Scientist: The target is a dehydratase from Pararhizobium mangrovi, with this sequence: MIDLESWFASGRRLRLGSRHFDEAEILSFARKYDPQRFDAEAARDTMFGGLCASGWHTTAAWMRANVDHWQARLAEARANGEAVPEFGPSPGFRELSWPRPVYAGETVTFHFAAIRSRALASRPGWHLMEHYGEGESEDGTLVMRFEGLFMVRP

The starting nanobody, numbered sequentially like the target, is: QVQLVESGGGLVQAGGSLRLSCAASGRTSSIFIIGWFRQAQGKEREFVATIMRKNGNTYYTNSVKGRFTISRDDATNTVYLQMNSLKPEDTAIYYCAAYVRTRIPGTRVAGWDVYWGQGTQVTVSS

Predicted complex (target, then binder):
């Protein structure tokens, strides 16, 4: 049985990777998922005029980085003959916020931090992992943050 | 805290040019975006031109593209607005403004504030 706190480095903030948000990507996302930002004029931050990414765009980018990180970690552990946990579904998230806009030309670094896990009495062998997901700008401030949950079997 | 002081406004004939300056002082390293806004009499304040401190990206409202140029001098923490081919509809009070990170003690969460200068009048006669 795997020690989940050790495997997920509970209490430590893990870097998942970075994403550069250029104008073409911001507009492409907006055309698909946020028609209010269909063109550069519609997508501009009216206060400072800059083209901004949707908060959903930054959150989706976090999810891509998170999945890639854990898939690589699992592959490495398997190649080394290490036991690995089984990832289950997420029942949801809480407190999703976008404290400030992400402007075209910015790079965001994404983080994961495991907080705690607990066994699920209703699902023997399964645990519920609580974690943070964060996006941080180059100046060290948060641009996206949420509290997430996922099931995991050690 | 950030202080912003504008200068360079005045009266100019249509077709003429003016250069506005905005001298920034205080916690200037906390400035994320800085630039120019204007308010004509009887209208809402509108964005004119801005520049991002980190990467130098610039943004312009459509009515000034090709006529106005925003630039900066990092050595003096000064932002400039070169206004060419001025039109009577450019008449307004021009404000320098900065989007600034503020500190929240004991957290990793920064607050954000907007700081405004006093404004400088630009009047373009026909």
């Amino acid at each position: 049985m795997i020690d989940l706190e050790s495997w997920f480095a509970s209490g430590r903030r893990l870097r998942l990777g970075s994403r550069h948000f250029d104008e073409a990507e911001i507009l492409s996302f907006a055309r698909k998922y946020d028609p209010q930002r269909f063109d550069a004029e519609a997508a501009r931050d009216t206060m400072f005029g800059g083209l901004c990414a949707s908060g959903w765009h930054t959150t989706a980018a976090w999810m891509r980085a998170n999945v890639d990180h854990w898939q690589a970690r699992l592959a490495e552990a398997r190649a080394n003959g290490e036991a690995v946990p089984e990832f289950g579904p997420s029942p949801g998230f809480r407190e999703l916020s976008w404290p400030r806009p992400v402007y075209a030309g910015e790079t965001v670094t994404f983080h994961f931090a495991a907080i705690r896990s607990r066994a699920l009495a209703s699902r023997p062998g399964w645990h519920l992992m609580e974690h943070y997901g964060e996006g941080e700008s180059e100046d060290g401030t948060l641009v996206m943050r949420f509290e997430g949950l996922f099931m995991v079997r050690p | 805290q950030v202080q912003l002081v504008e200068s360079g406004g005045g009266l100019v004939q249509a077709g003429g040019s003016l250069r506005l300056s905005c001298a920034a002082s205080g916690r200037t390293s906390s400035i994320f975006i800085i630039g120019w806004f204007r308010q004509a009499q009887g209208k809402e304040r509108e964005f004119v031109a801005t520049i991002m401190r980190k990467n130098g990206n610039t943004y312009y409202t459509n009515s000034v593209k090709g006529r106005f140029t925003i630039s900066r001098d990092d050595a003096t923490n000064t932002v400039y607005l070169q206004m060419n081919s001025l039109k009577p509809e450019d008449t307004a009070i021009y404000y320098c403004a900065a989007y600034v990170r503020t500190r929240i003690p004991g957290t990793r969460v920064a607050g954000w504030d907007v700081y405004w200068g006093q404004g400088t009048q630009v009047t373009v006669s026909s």

Colleague: All structures here, and all judgments of whether binding rises, falls or holds, are computed rather than measured.

Scientist: What does the nanobody replacement Lys54Arg do to predicted binding?

Colleague: Nothing. In CDR2, lysine only grazes the target's Glu138. Arginine rests against it, to no evident benefit, so the starting design remains our template.

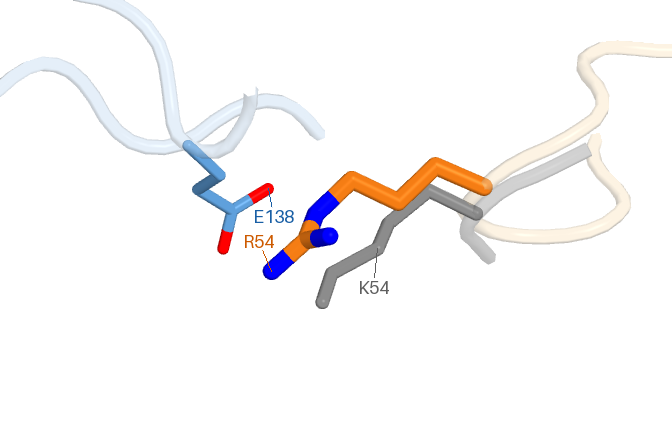
Lys54Arg beside target Glu138, with the old side chain gray, the new one orange and target residues blue. Only one of the repeated predictions is pictured each time, with dashes for its possible hydrogen bonds; only those that persist from model to model count as bonds in the text.

Scientist: Would Asn57Arg/Tyr99Lys/Arg101Tyr/Trp112Leu be a predicted gain or loss?

Colleague: A gain, and it becomes the template. In CDR2, Arg57 trades a backbone hydrogen bond with target Ala104 for packing there and a salt bridge to Glu23. In CDR3, Lys99 keeps tyrosine's contact with target Phe48, adding a salt bridge to Asp45 and a hydrogen bond to Tyr103. Tyr101 leaves target Asp139 and Thr141 for Arg100, while Leu112 loses tryptophan's contacts with Arg100 and Thr141. No single replacement can take the credit.

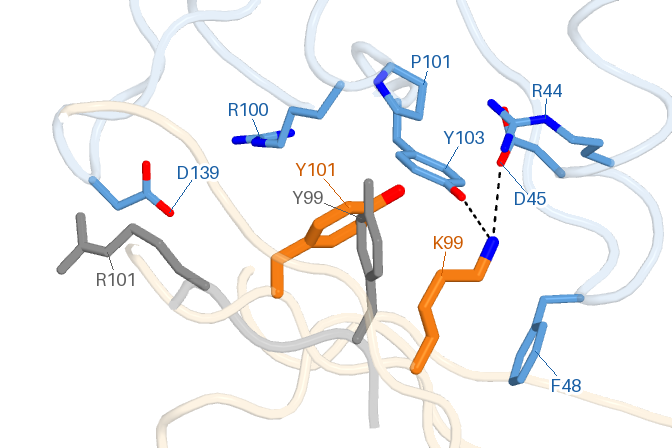
Tyr99Lys and Arg101Tyr near target Asp45, Phe48, Arg100, Tyr103 and Asp139.

Scientist: I need predicted binding at least as good as the template's. Does Lys99Leu clear that bar?

Colleague: No, it falls short. Leucine still touches target Phe48 but cannot bond with Asp45 or Tyr103, which suggests that lysine's charged tip matters.

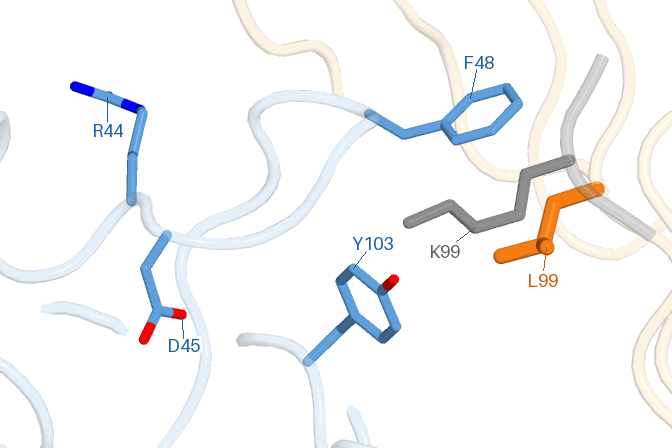
Lys99Leu with target Arg44, Asp45, Phe48 and Tyr103.

Scientist: How would you sum up the prediction for Tyr59Ile/Lys99Ile/Arg103Asn/Ala110Ile?

Colleague: A steep decline. In the template, CDR2's Tyr59 lies on target Gly49 and Gly50, while in CDR3 Lys99 pairs with Asp45, Arg103 skims Asp139 and Gly140, and Ala110 touches Thr141. The variant cannot be placed reliably, so its contacts are unknown. Losing lysine's charge probably contributes.

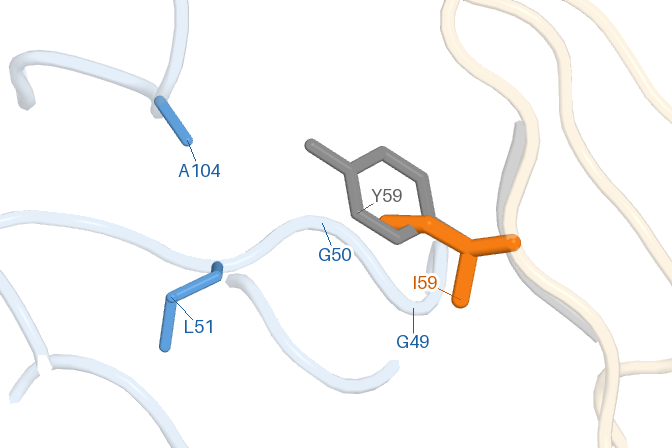
Tyr59Ile, overlaid on the template's pose, near target Gly49, Gly50, Leu51 and Ala104.

Scientist: Is Thr50Asn expected to be a gain or a loss?

Colleague: A loss. This CDR2 threonine sits against target Phe48 and hydrogen-bonds to its backbone. Asparagine only brushes Phe48 and Gly50, so its longer amide apparently cannot stand in for the hydroxyl.

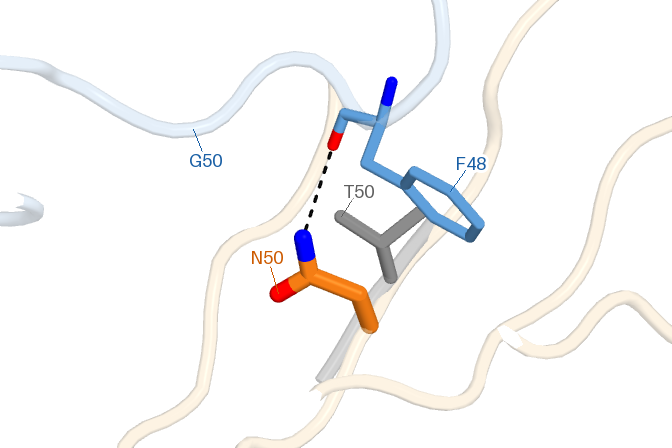
Thr50Asn beside target Phe48 and Gly50.

Scientist: Does Tyr101Arg at least equal the template in predicted binding?

Colleague: No, it ranks lower. Restoring arginine gives up packing on target Arg100 for a salt bridge with Asp139. An extra charge pair does not guarantee a benefit.

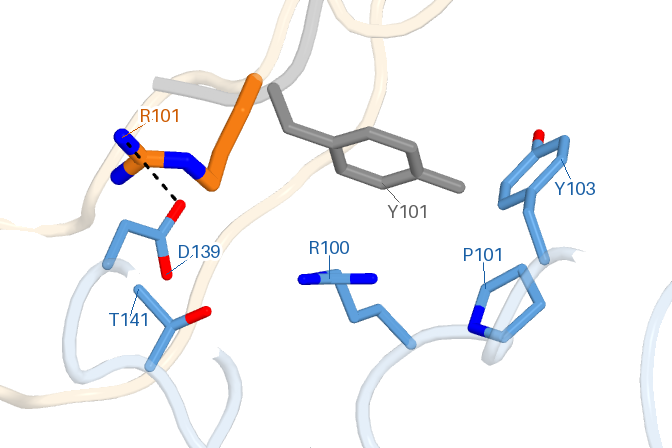
Tyr101Arg among target Arg100, Tyr103, Asp139 and Thr141.

Scientist: What is the predicted effect of Lys54Arg on this template?

Colleague: Essentially none. Lysine already lies against target Glu138, and arginine adds a salt bridge. Exposure to water may weaken that pairing. We keep lysine.

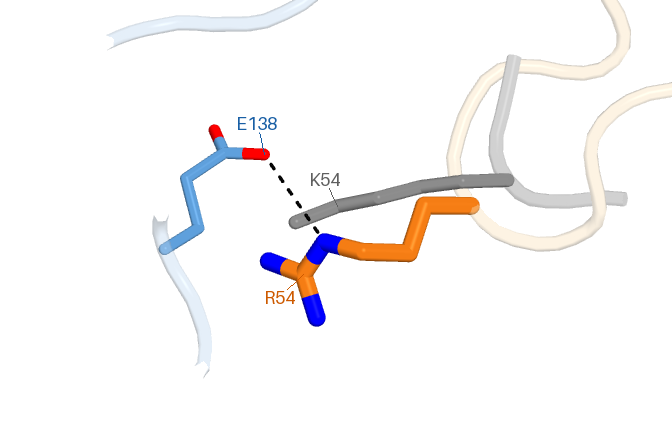
Lys54Arg next to target Glu138.

Scientist: Would Phe32Leu count as a computed gain or loss?

Colleague: Neither, so phenylalanine stays. In CDR1 its ring touches target Arg100, Tyr103 and Glu106, whereas leucine reaches only Arg100. Meanwhile the nanobody's Tyr101 shifts from target Arg100 to Asp139, and its Leu112 meets target Pro101, perhaps compensating.

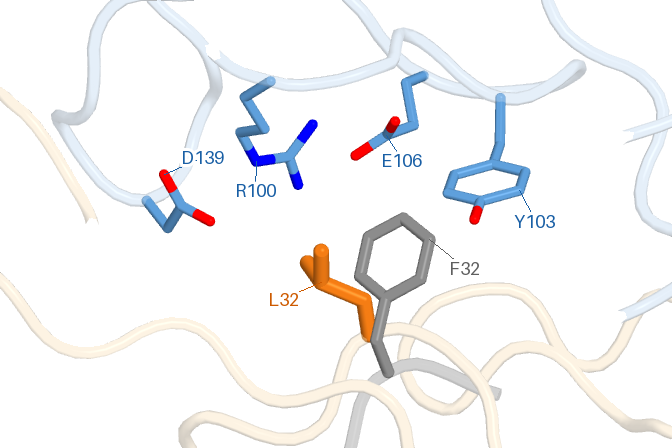
Phe32Leu with target Arg100, Tyr103, Glu106 and Asp139.

Scientist: Is Tyr59Phe predicted to hold the template's level?

Colleague: No, it drops below. The ring still covers target Gly49 and Gly50 and adds Tyr103. Elsewhere, the nanobody's Tyr101 gains a contact with Thr141, but its Phe32, Ala97 and Arg108 lose contacts with target Glu106, Phe48 and Leu142, respectively. Removing the hydroxyl may subtly shift how the nanobody sits.

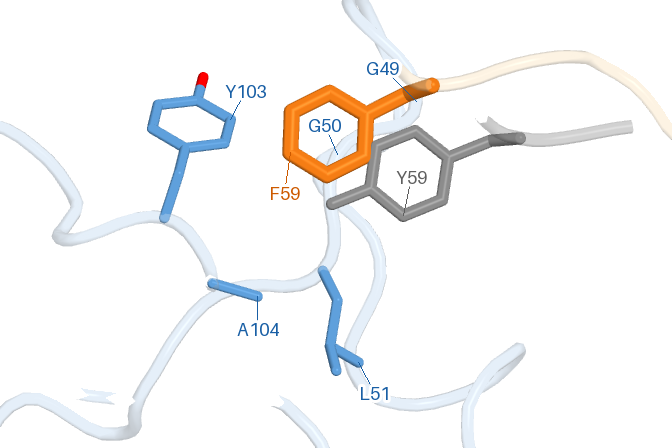
Tyr59Phe near target Gly49, Gly50, Leu51 and Tyr103.

Scientist: Briefly, what change in binding is expected from Tyr101Lys?

Colleague: None to speak of, and tyrosine stays. Like arginine, lysine leaves target Arg100 to form a salt bridge with Asp139. The contacts do not explain why only lysine is tolerated.

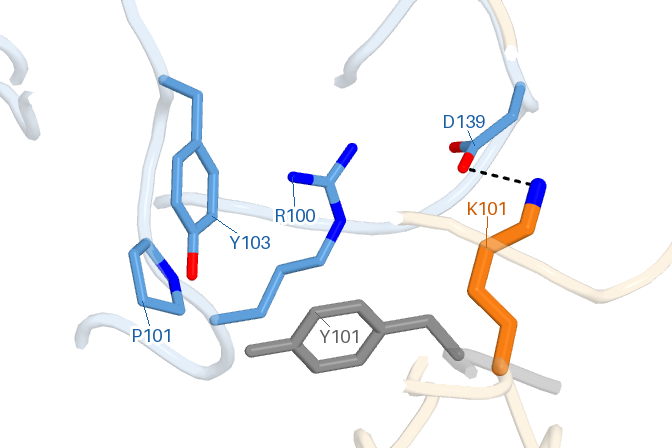
Tyr101Lys with target Arg100, Pro101, Tyr103 and Asp139.

Scientist: Does Tyr59Trp bring a predicted gain or loss?

Colleague: A gain, giving us a new template. Tryptophan keeps the contacts with target Gly49 and Gly50 and extends to Leu51. Glycines leave the backbone exposed, which plausibly suits a broad, flat ring.

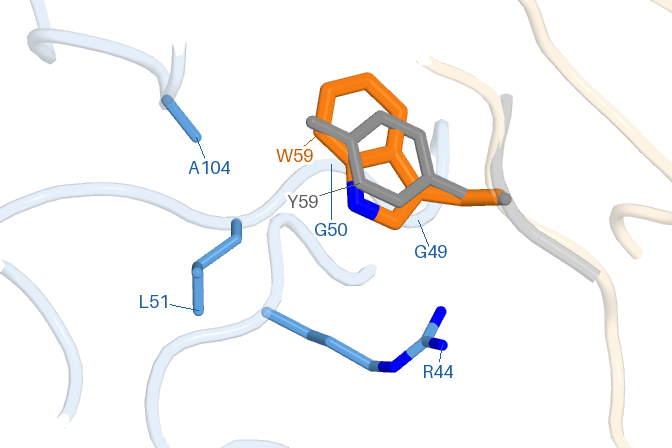
Tyr59Trp near target Gly49, Gly50, Leu51 and Ala104.

Scientist: Can Lys99Arg/Tyr101Trp/Arg103Lys/Ala110Val match the template's predicted binding?

Colleague: No, it falls short. Arg99 preserves lysine's contacts, but Trp101 moves from target Arg100 to Thr141. Lys103 and Val110 both lose contact with Thr141, the valine merely grazing Pro99. The nanobody's Phe32 and Lys54 also disengage from target Glu106 and Glu138. The blame cannot be assigned to one replacement.

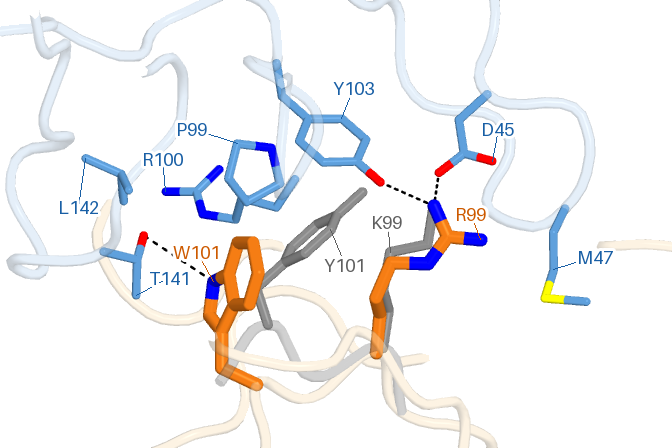
Lys99Arg and Tyr101Trp, with the template overlaid on the variant's pose, near target Asp45, Arg100, Tyr103 and Thr141.

Scientist: A verdict on the predicted consequence of Leu112Glu?

Colleague: Improvement. This becomes the template, although neither side chain touches the target consistently, so contacts cannot explain it. Glutamate may simply suit an exposed CDR3 position better.

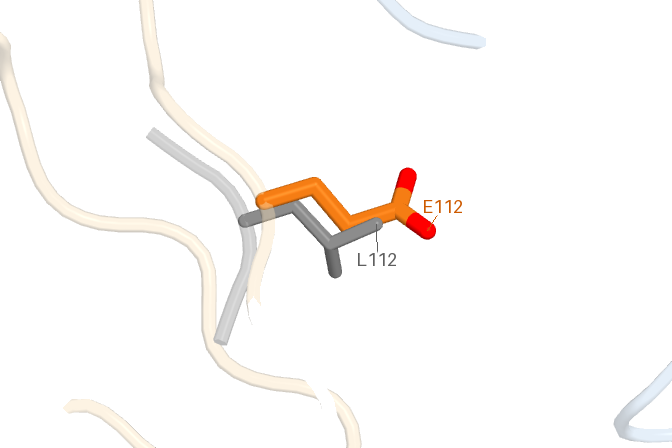
Leu112Glu, with no target residue close enough to be drawn.

Scientist: Is Met52Phe modelled as a gain or a loss?

Colleague: A loss. Both side chains lean on target Tyr103, but with phenylalanine, the CDR2 neighbors Asn55 and Arg57 lose their hydrogen bonds to the backbone of target Gly105 and Ala104. The rigid ring may displace the loop where flexible methionine fits.

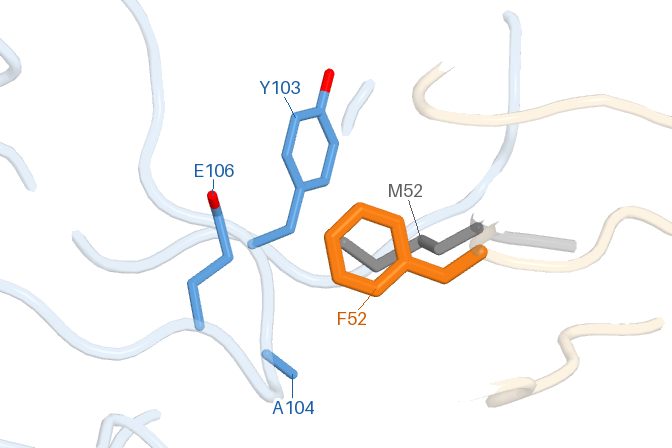
Met52Phe beside target Tyr103, Ala104 and Glu106.

Scientist: Does Thr50Ser meet the template's standard for predicted binding?

Colleague: Yes, it matches it, though threonine stays. Serine keeps both the packing and the backbone hydrogen bond with target Phe48. Given the asparagine result, a small hydroxyl side chain seems to be what counts.

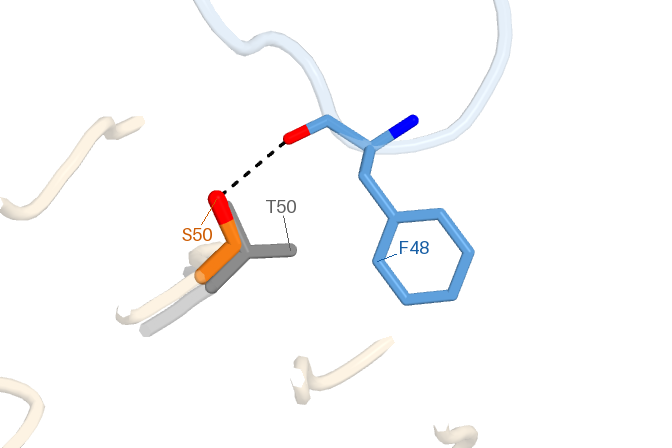
Thr50Ser beside target Phe48.

Scientist: What is the computed verdict on Asn55Asp/Ala97Lys/Lys99Asp/Tyr101Leu?

Colleague: A severe decline, with no trustworthy placement on the target. In the template, Asn55 bonds to target Gly105, CDR3's Ala97 touches Phe48, Lys99 pairs with Asp45, and Tyr101 rests on Arg100. Asp99 could repel target Asp45 and Lys97 could crowd Phe48, but these effects cannot be separated.

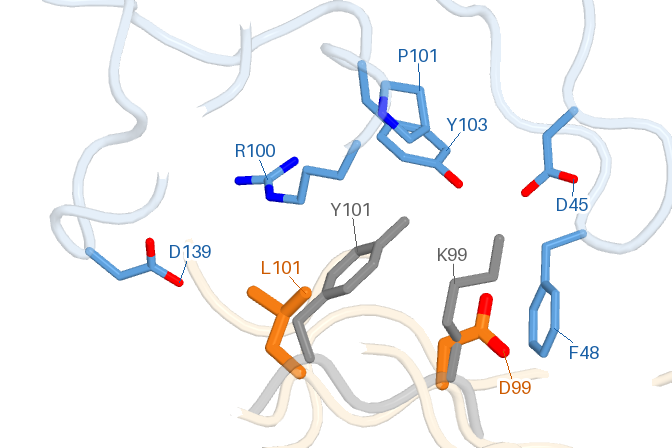
Tyr101Leu and Lys99Asp, overlaid on the template's pose, near target Asp45, Phe48, Arg100 and Tyr103.

Scientist: Which design comes out best overall?

Colleague: The one carrying Asn57Arg/Tyr59Trp/Tyr99Lys/Arg101Tyr/Trp112Glu. Its predicted binding is far better than the start's, with moderate confidence in the interface. Its sequence is: QVQLVESGGGLVQAGGSLRLSCAASGRTSSIFIIGWFRQAQGKEREFVATIMRKNGRTWYTNSVKGRFTISRDDATNTVYLQMNSLKPEDTAIYYCAAKVYTRIPGTRVAGEDVYWGQGTQVTVSS

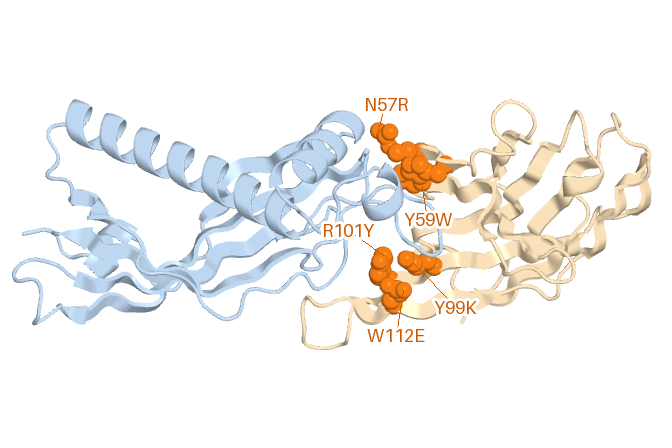
The final complex, with the target pale blue, the nanobody pale orange and side chains that differ from the start as orange spheres.

Scientist: So what does this target want from a binder?

Colleague: The predictions favor enclosing target Met47 and Phe48 with nonpolar side chains, here the nanobody's Ile33, Phe37, Phe47, Ala97, Val114 and Trp116. They favor a small hydroxyl at nanobody position 50 for the Phe48 backbone, tryptophan at 59 over the target's glycine pair, and lysine at 99 to reach Asp45 and Tyr103. Methionine at 52 appears to let Asn55 and Arg57 bond to the target's backbone. Position 101 accepts tyrosine or lysine, and 112 prefers glutamate to leucine.

They argue against removing the positive charge at 99, and against asparagine at 50, phenylalanine at 52 or 59, and arginine at 101. New salt bridges to target Glu138 or Asp139 bring no predicted gain.